User: A single phenylalanine sits among the aliphatic and polar residues of a site on a CBS domain-containing protein from a Spirochaetaceae bacterium. What does this target want from an 86-residue minibinder?

Target: METTIRDVIRTTGRTIVHSVTPDSTVMQALNLMAEHNIGAVLVMESSGALAGVFSERDFARAAARGGGVAGETPVRDLMTAELYTVRPEQTVQECMLFVTERRVRHLPVTDDEGRLVGLVSIGDLVKAAIAEKEYLIAEKQALISRLQDYISGTIV

Starting binder: HSFFKKFDPEFKKVFLRVLISMFKRLDDDKEDAIIFASLISKNASDGDGDDSDDDFDAAIAINNDIVDDIKIIKKLLKRLLKLLSQ

Folding the sequences together gives this model.
């Protein structure tokens, strides 16, 4: 497959990555997710350094453990701090294998200078892979149909 | 029981909203994970042998993680809905 992560970011329309700081509250982060209909936000230091990812999953798993989760809890206490990043020029297939190997569900995307340019989910990768296969199938079917019409017009 | 006594009413509303959002996303994620596992398995069978089993096992592990998340969300949603019905 030749679809790249840059293509995925462009297709999903997620050119703006929503973020909070490590000191932001769980309430603030969850409201930001709801406002933009997203399941995760990046956690960025004021310096611009990527500190982690905070997701609805992080929140729910913490709540299920019965611990002291409150709206005022800082996101740094619940966020995923161990991150694995990918590059915009990597292919969907390369990233799917990477997701499998690292067992992660979100991939921050950084450029050559280490700048954050996007966030891609396993669902985004799957949708891109399916779309490419569906396009190829439709293209082949259209070609076959044209050839069949030509044969039918010749053989009358 | 004590799980919800620390939540103020506004946080309970946010909590309910998040659980519903997650449940909708996880249902889609479950379907995507099944397709993902199939895509990984098919690609691995086309390649040179030995790596395919490891990739397939990892894809199954991701799907199992999603199933576990759904179970957690169902438990939390049932507890919260019971409290809200009182």

Reply: We can compare each design with the parent sequence, the best one so far. All structures and binding outcomes here are computed, with no measured affinities behind them.

User: What does D48G do in a binder loop?

Reply: The starting binder has no reliable placement on the target, so Asp48 has no assignable partners. Predicted binding is about the same. The placement stays uncertain with glycine, and the edit is dropped.

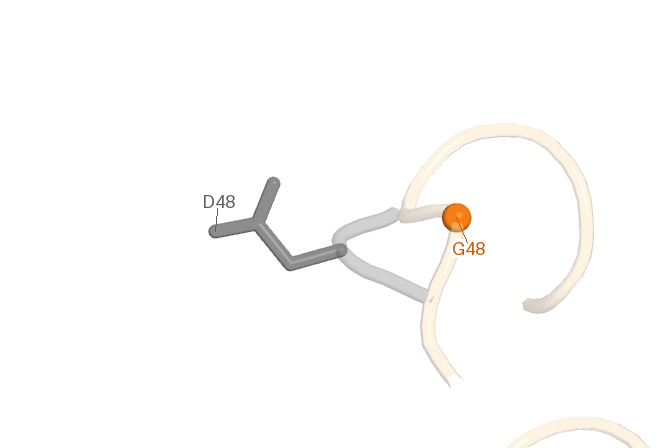
D48G is shown with the old side chain gray and the new residue orange; target residues, blue in close-ups, are too distant to appear. These views use one predicted model apiece and draw its polar contacts as dashes; the discussion ignores those that don't recur across predictions.

User: And F7M, also in a loop?

Reply: Phe7 likewise has no trustworthy contacts. Predicted affinity hardly moves. A flexible methionine leaves the binding mode unresolved, so phenylalanine stays.

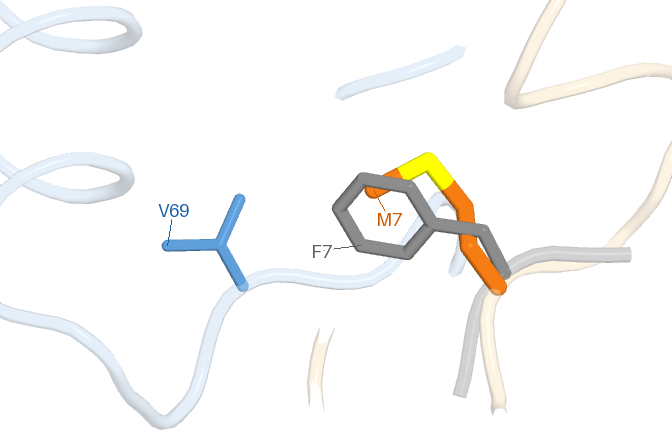
F7M is shown with target Val69.

User: What about F3S?

Reply: The partners of this loop phenylalanine are unknown too. Predicted binding is essentially unchanged. Trading the ring for a small polar group settles nothing, and Phe3 remains.

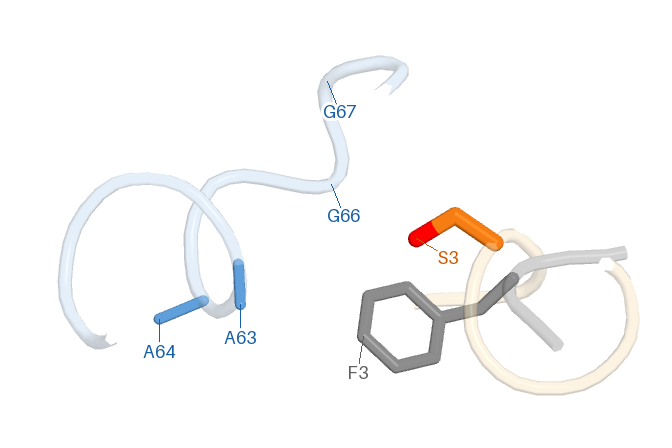
F3S is shown with target Ala63, Ala64, Gly66 and Gly67.

User: How does E10D fare in the binder's first helix?

Reply: Glu10 cannot be placed against the target either. The design is expected to bind much as before. The shorter acid brings no dependable pose and is not kept.

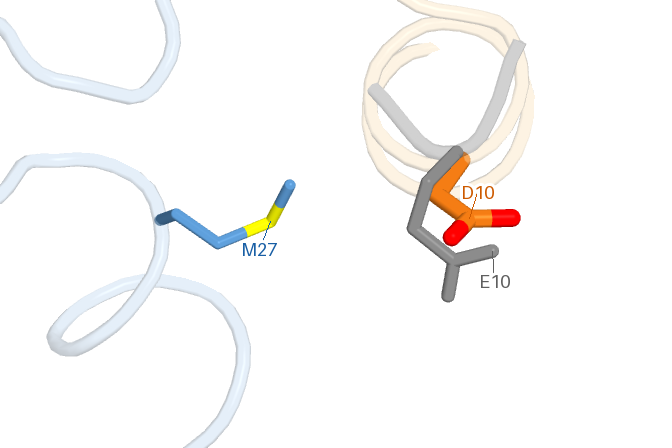
E10D is shown with target Met27.

User: And V14I, one turn along?

Reply: Val14 has no defined contacts. Predicted affinity is far higher, and this design becomes the parent sequence. The binder now has a credible pose, although Ile14 only grazes target Asn31. That contact hardly explains the gain; isoleucine's greater bulk and helix propensity may help organize this face.

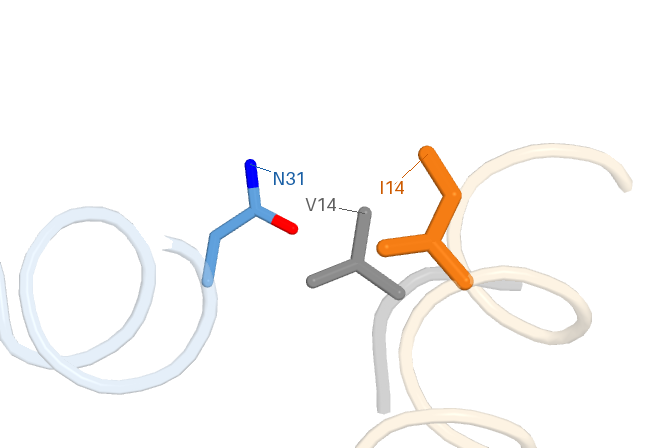
V14I is shown with target Asn31, the old binder superimposed on the new pose.

User: What happens with V18I and D55Q together?

Reply: Binder Val18 rests against target Leu30, while Asp55, in the binder's second helix, skims target Leu97 and Thr100. The pair is predicted to improve binding, and both edits carry forward. Ile18 reaches target Asn31 as well as Leu30, and Gln55 settles against Leu97. Binder Phe7 gains target Met27, while binder Asp65 loses its salt bridge to target Arg61. Fuller packing or removing a charge beside leucine could help, but neither edit is isolated.

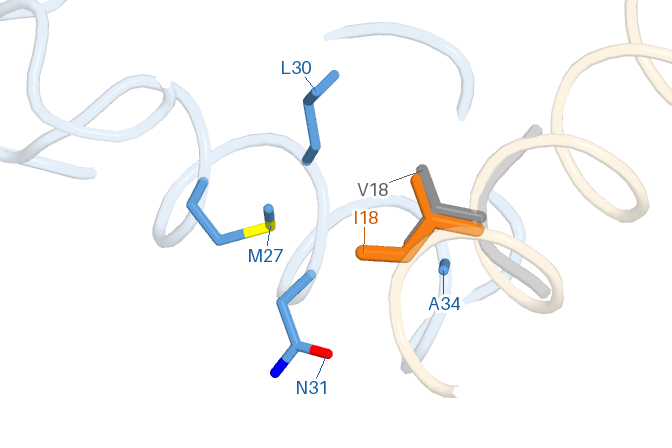
V18I is shown with target Met27, Leu30, Asn31 and Ala34.

User: What does F15M do?

Reply: Binder Phe15 lies against target Met27 and Phe59. This design is expected to be a weaker binder, so phenylalanine stays. Met15 keeps only Phe59, and the pose shifts: binder Phe11 gains target Met27 and Gly71, but binder Phe7 loses Met27 and Ile18 loses target Asn31. The cost may lie in this rearrangement.

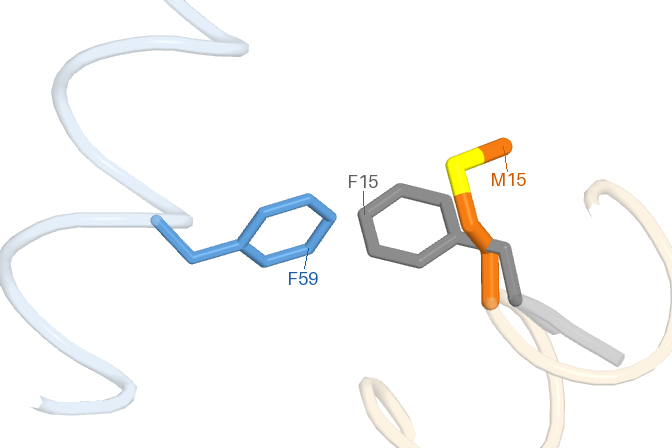
F15M is shown with target Phe59, the old binder superimposed on the new pose.

User: And F36Y, farther along the first helix?

Reply: Binder Phe36 contacts target Met96, Val99, Thr100, Ile122 and Val126. Predicted binding is stronger, and the edit joins the parent sequence. In a shifted pose, Tyr36 meets target Met96, Ala129 and Ile130. Binder Phe11 gains target Val26 and Met27, while binder Phe7 loses Met27. The hydroxyl may favor a different seat for the ring, improving the fit elsewhere.

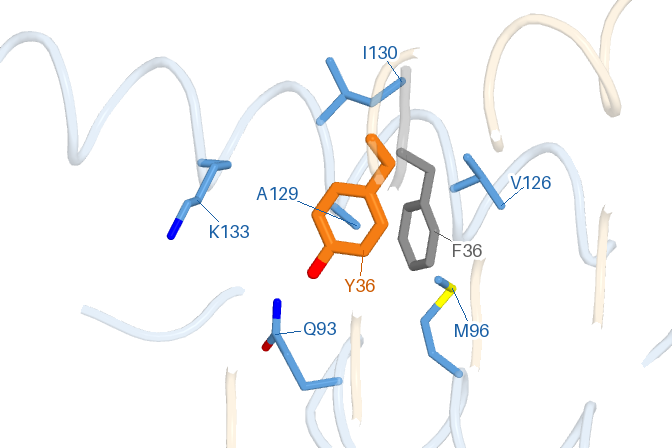
F36Y is shown with target Met96, Val126, Ala129 and Ile130, the old binder superimposed on the new pose.

User: What about F3Y with D29N?

Reply: Binder Phe3 touches target Ala63, Gly66 and Val69, and binder Asp29 brushes target Ile122 and Gly123. Predicted affinity is about level, so neither edit is kept. Tyr3 adds target Gly67 and a hydrogen bond to the Val69 backbone, binder Arg17 bonds to the target's Ala34 backbone, and Asn29 stays peripheral. The new hydrogen bonds may merely replace ones made with water.

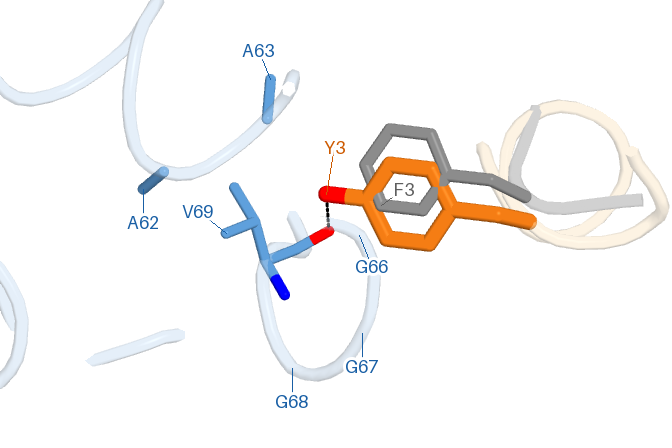
F3Y is shown with target Ala63, Gly66, Gly67 and Val69.

User: And D29N alone?

Reply: Asp29 makes only those glancing contacts. Predicted binding holds steady, and aspartate stays. Asparagine touches the same residues just as lightly, suggesting that this charge matters little.

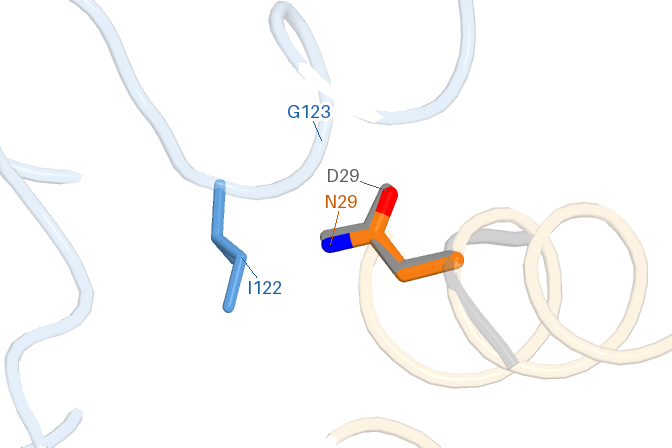
D29N is shown with target Ile122 and Gly123.

User: How do F7Y and D32L fare together?

Reply: Binder Phe7 grazes target Val69; binder Asp32 contacts target Val126 and Ile130 and forms a salt bridge with Lys127. Expected affinity is similar, and both edits are dropped. Tyr7 has no persistent partner, Leu32 lies against all three of Asp32's neighbors, and binder Phe11 loses target Val26 and Ala70. Added nonpolar packing may offset the losses, including the salt bridge.

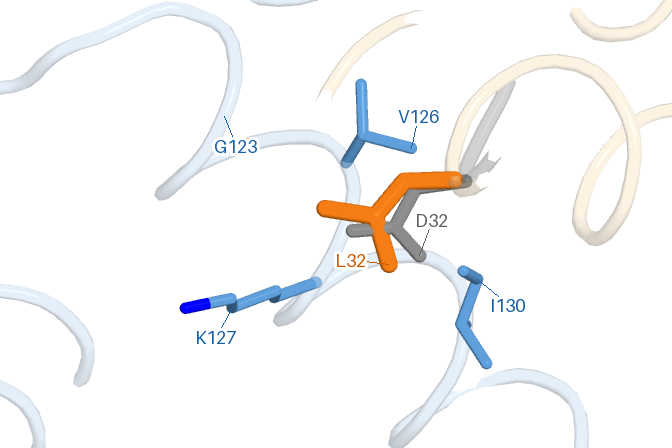
D32L is shown with target Val126, Lys127 and Ile130.

User: What does D46M do?

Reply: Asp46, in a binder loop, has no lasting target contact. The edit is predicted to leave binding much the same and is not kept. Met46 reaches target Lys140, but a flexible contact at the rim probably buries little surface.

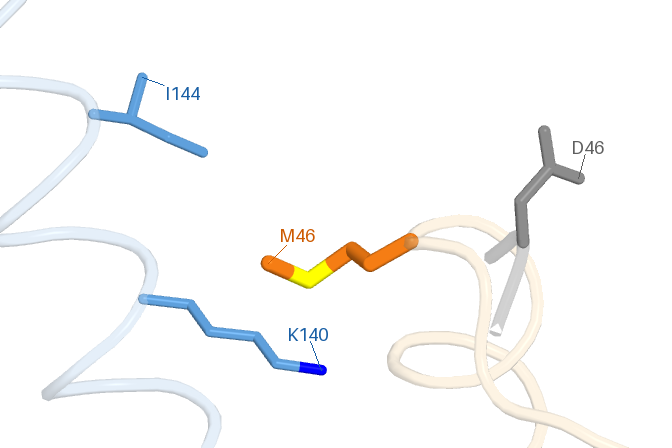
D46M is shown with target Lys140 and Ile144, the old binder superimposed on the new pose.

User: What about F3Y by itself?

Reply: Phe3 sits against target Ala63, Gly66 and Val69. Predicted affinity is effectively unchanged, so the parent sequence stands. Tyr3 exchanges Ala63 for target Gly67, and binder Arg17 again bonds to the target's Ala34 backbone. Either ring seems to suit this glycine-rich loop.

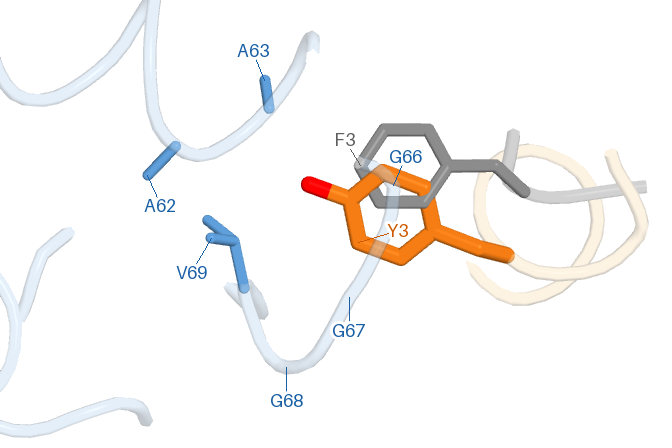
F3Y is shown with target Ala63, Gly66, Gly67 and Val69.

User: And D65G in the second helix?

Reply: Binder Asp65 forms salt bridges with target Arg57 and Arg105, and its backbone hydrogen-bonds to Arg105. Predicted binding is about the same, and aspartate is retained. Glycine keeps only the backbone bond, and binder Asp69 loses its bridge to target Arg61. These ion pairs may barely repay the cost of shedding water.

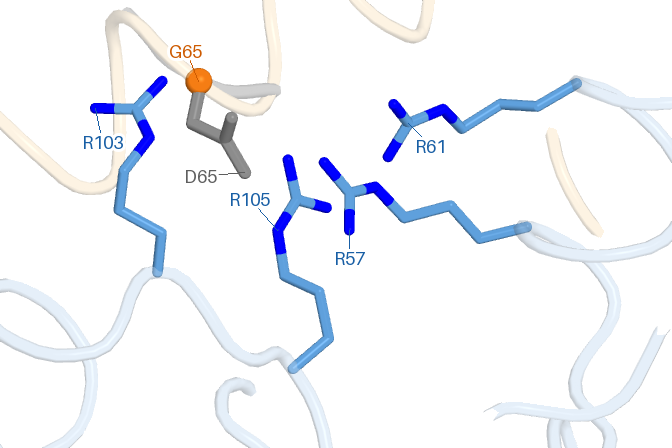
D65G is shown with target Arg57, Arg61 and Arg105.

User: What happens with F15E?

Reply: Binder Phe15 now contacts target Phe59 and Ala63. The design is expected to be a comparable binder and is not adopted. Glu15 still touches Phe59, and binder Arg79 gains a hydrogen bond to the Ala63 backbone, while binder Phe3 and Phe11 lose some packing. The ring thus seems dispensable here. The contacts do not explain why methionine fares worse, though its parent sequence differs.

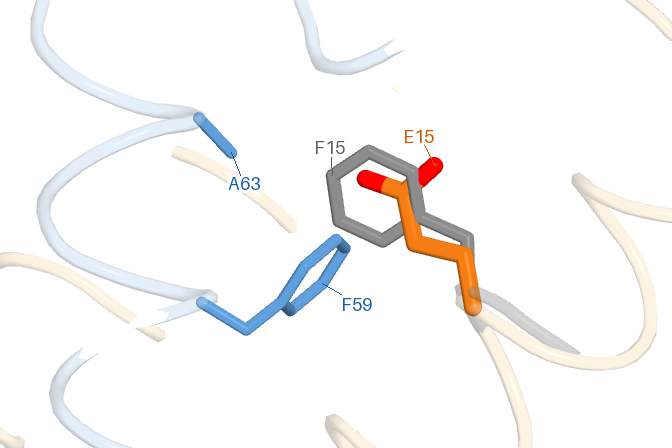
F15E is shown with target Phe59 and Ala63.

User: How about I14A with Y36H?

Reply: Binder Ile14 now nestles against target Met27, Leu30 and Asn31, and binder Tyr36 against target Met96, Ala129 and Ile130. Predicted affinity is far lower, and both edits are discarded. His36 keeps those partners, but Ala14 has no stable contact, and binder Phe11 loses target Val26, Phe59 and Ala70. Lost packing around position 14 is a plausible cause, although the more polar histidine may contribute.

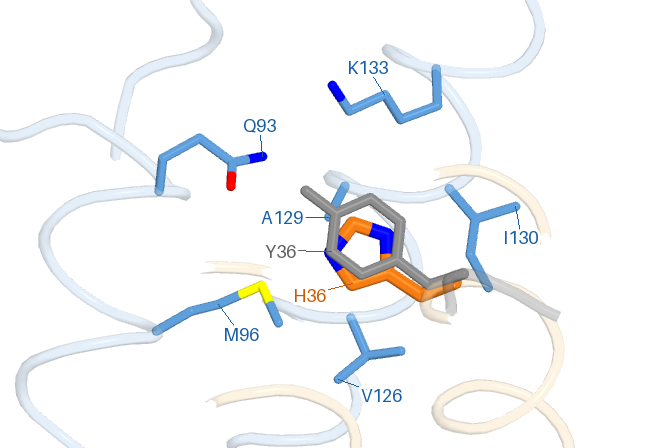
Y36H is shown with target Met96, Ala129 and Ile130.

User: And I66M?

Reply: Ile66, in the binder's second helix, just reaches target Arg105. Predicted binding shows little change, so isoleucine stays. Met66 lies more fully against Arg105, and binder Asp29 gains a salt bridge to target Lys127. Both contacts may be too exposed to add much.

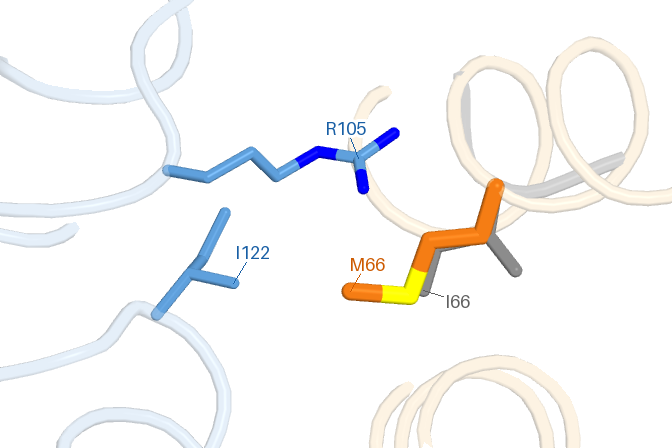
I66M is shown with target Arg105 and Ile122.

User: Which design is best overall?

Reply: The one carrying V14I, V18I, F36Y and D55Q. Its predicted binding is far stronger than the starting binder's, and its interface is modelled with confidence.

Final binder: HSFFKKFDPEFKKIFLRILISMFKRLDDDKEDAIIYASLISKNASDGDGDDSDDQFDAAIAINNDIVDDIKIIKKLLKRLLKLLSQ

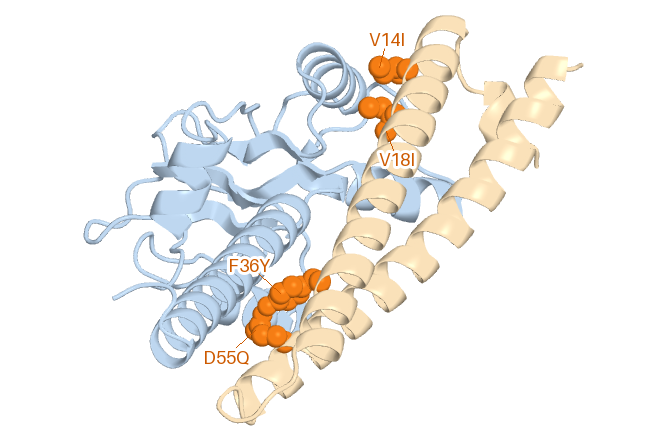
The whole complex is shown with the target pale blue, the binder pale orange and the side chains that differ from the start as orange spheres.

User: So what does this target want?

Reply: The predictions favor a long helix presenting bulky side chains to two hydrophobic patches. At the first, binder Ile14 and Ile18 cover target Met27, Leu30, Asn31 and Ala34, while binder Phe11 and Phe15 meet target Phe59. Isoleucine at 14 has the clearest support. At the second, tyrosine is favored over phenylalanine at binder position 36, against target Met96, Ala129 and Ile130, with binder Ile35, Leu39 and Ile62 extending the cover. Neutral Gln55 on the binder hydrogen-bonds to the target's Gln93 backbone, though its benefit cannot be separated from that of Ile18.

Binder Asp65 and Asp69 complement the target's arginines, yet losing some of those salt bridges or adding rim contacts changes predicted affinity little. The predictions argue against methionine at binder position 15, at least in its parent sequence, and most strongly against combining a small residue at 14 with histidine at 36.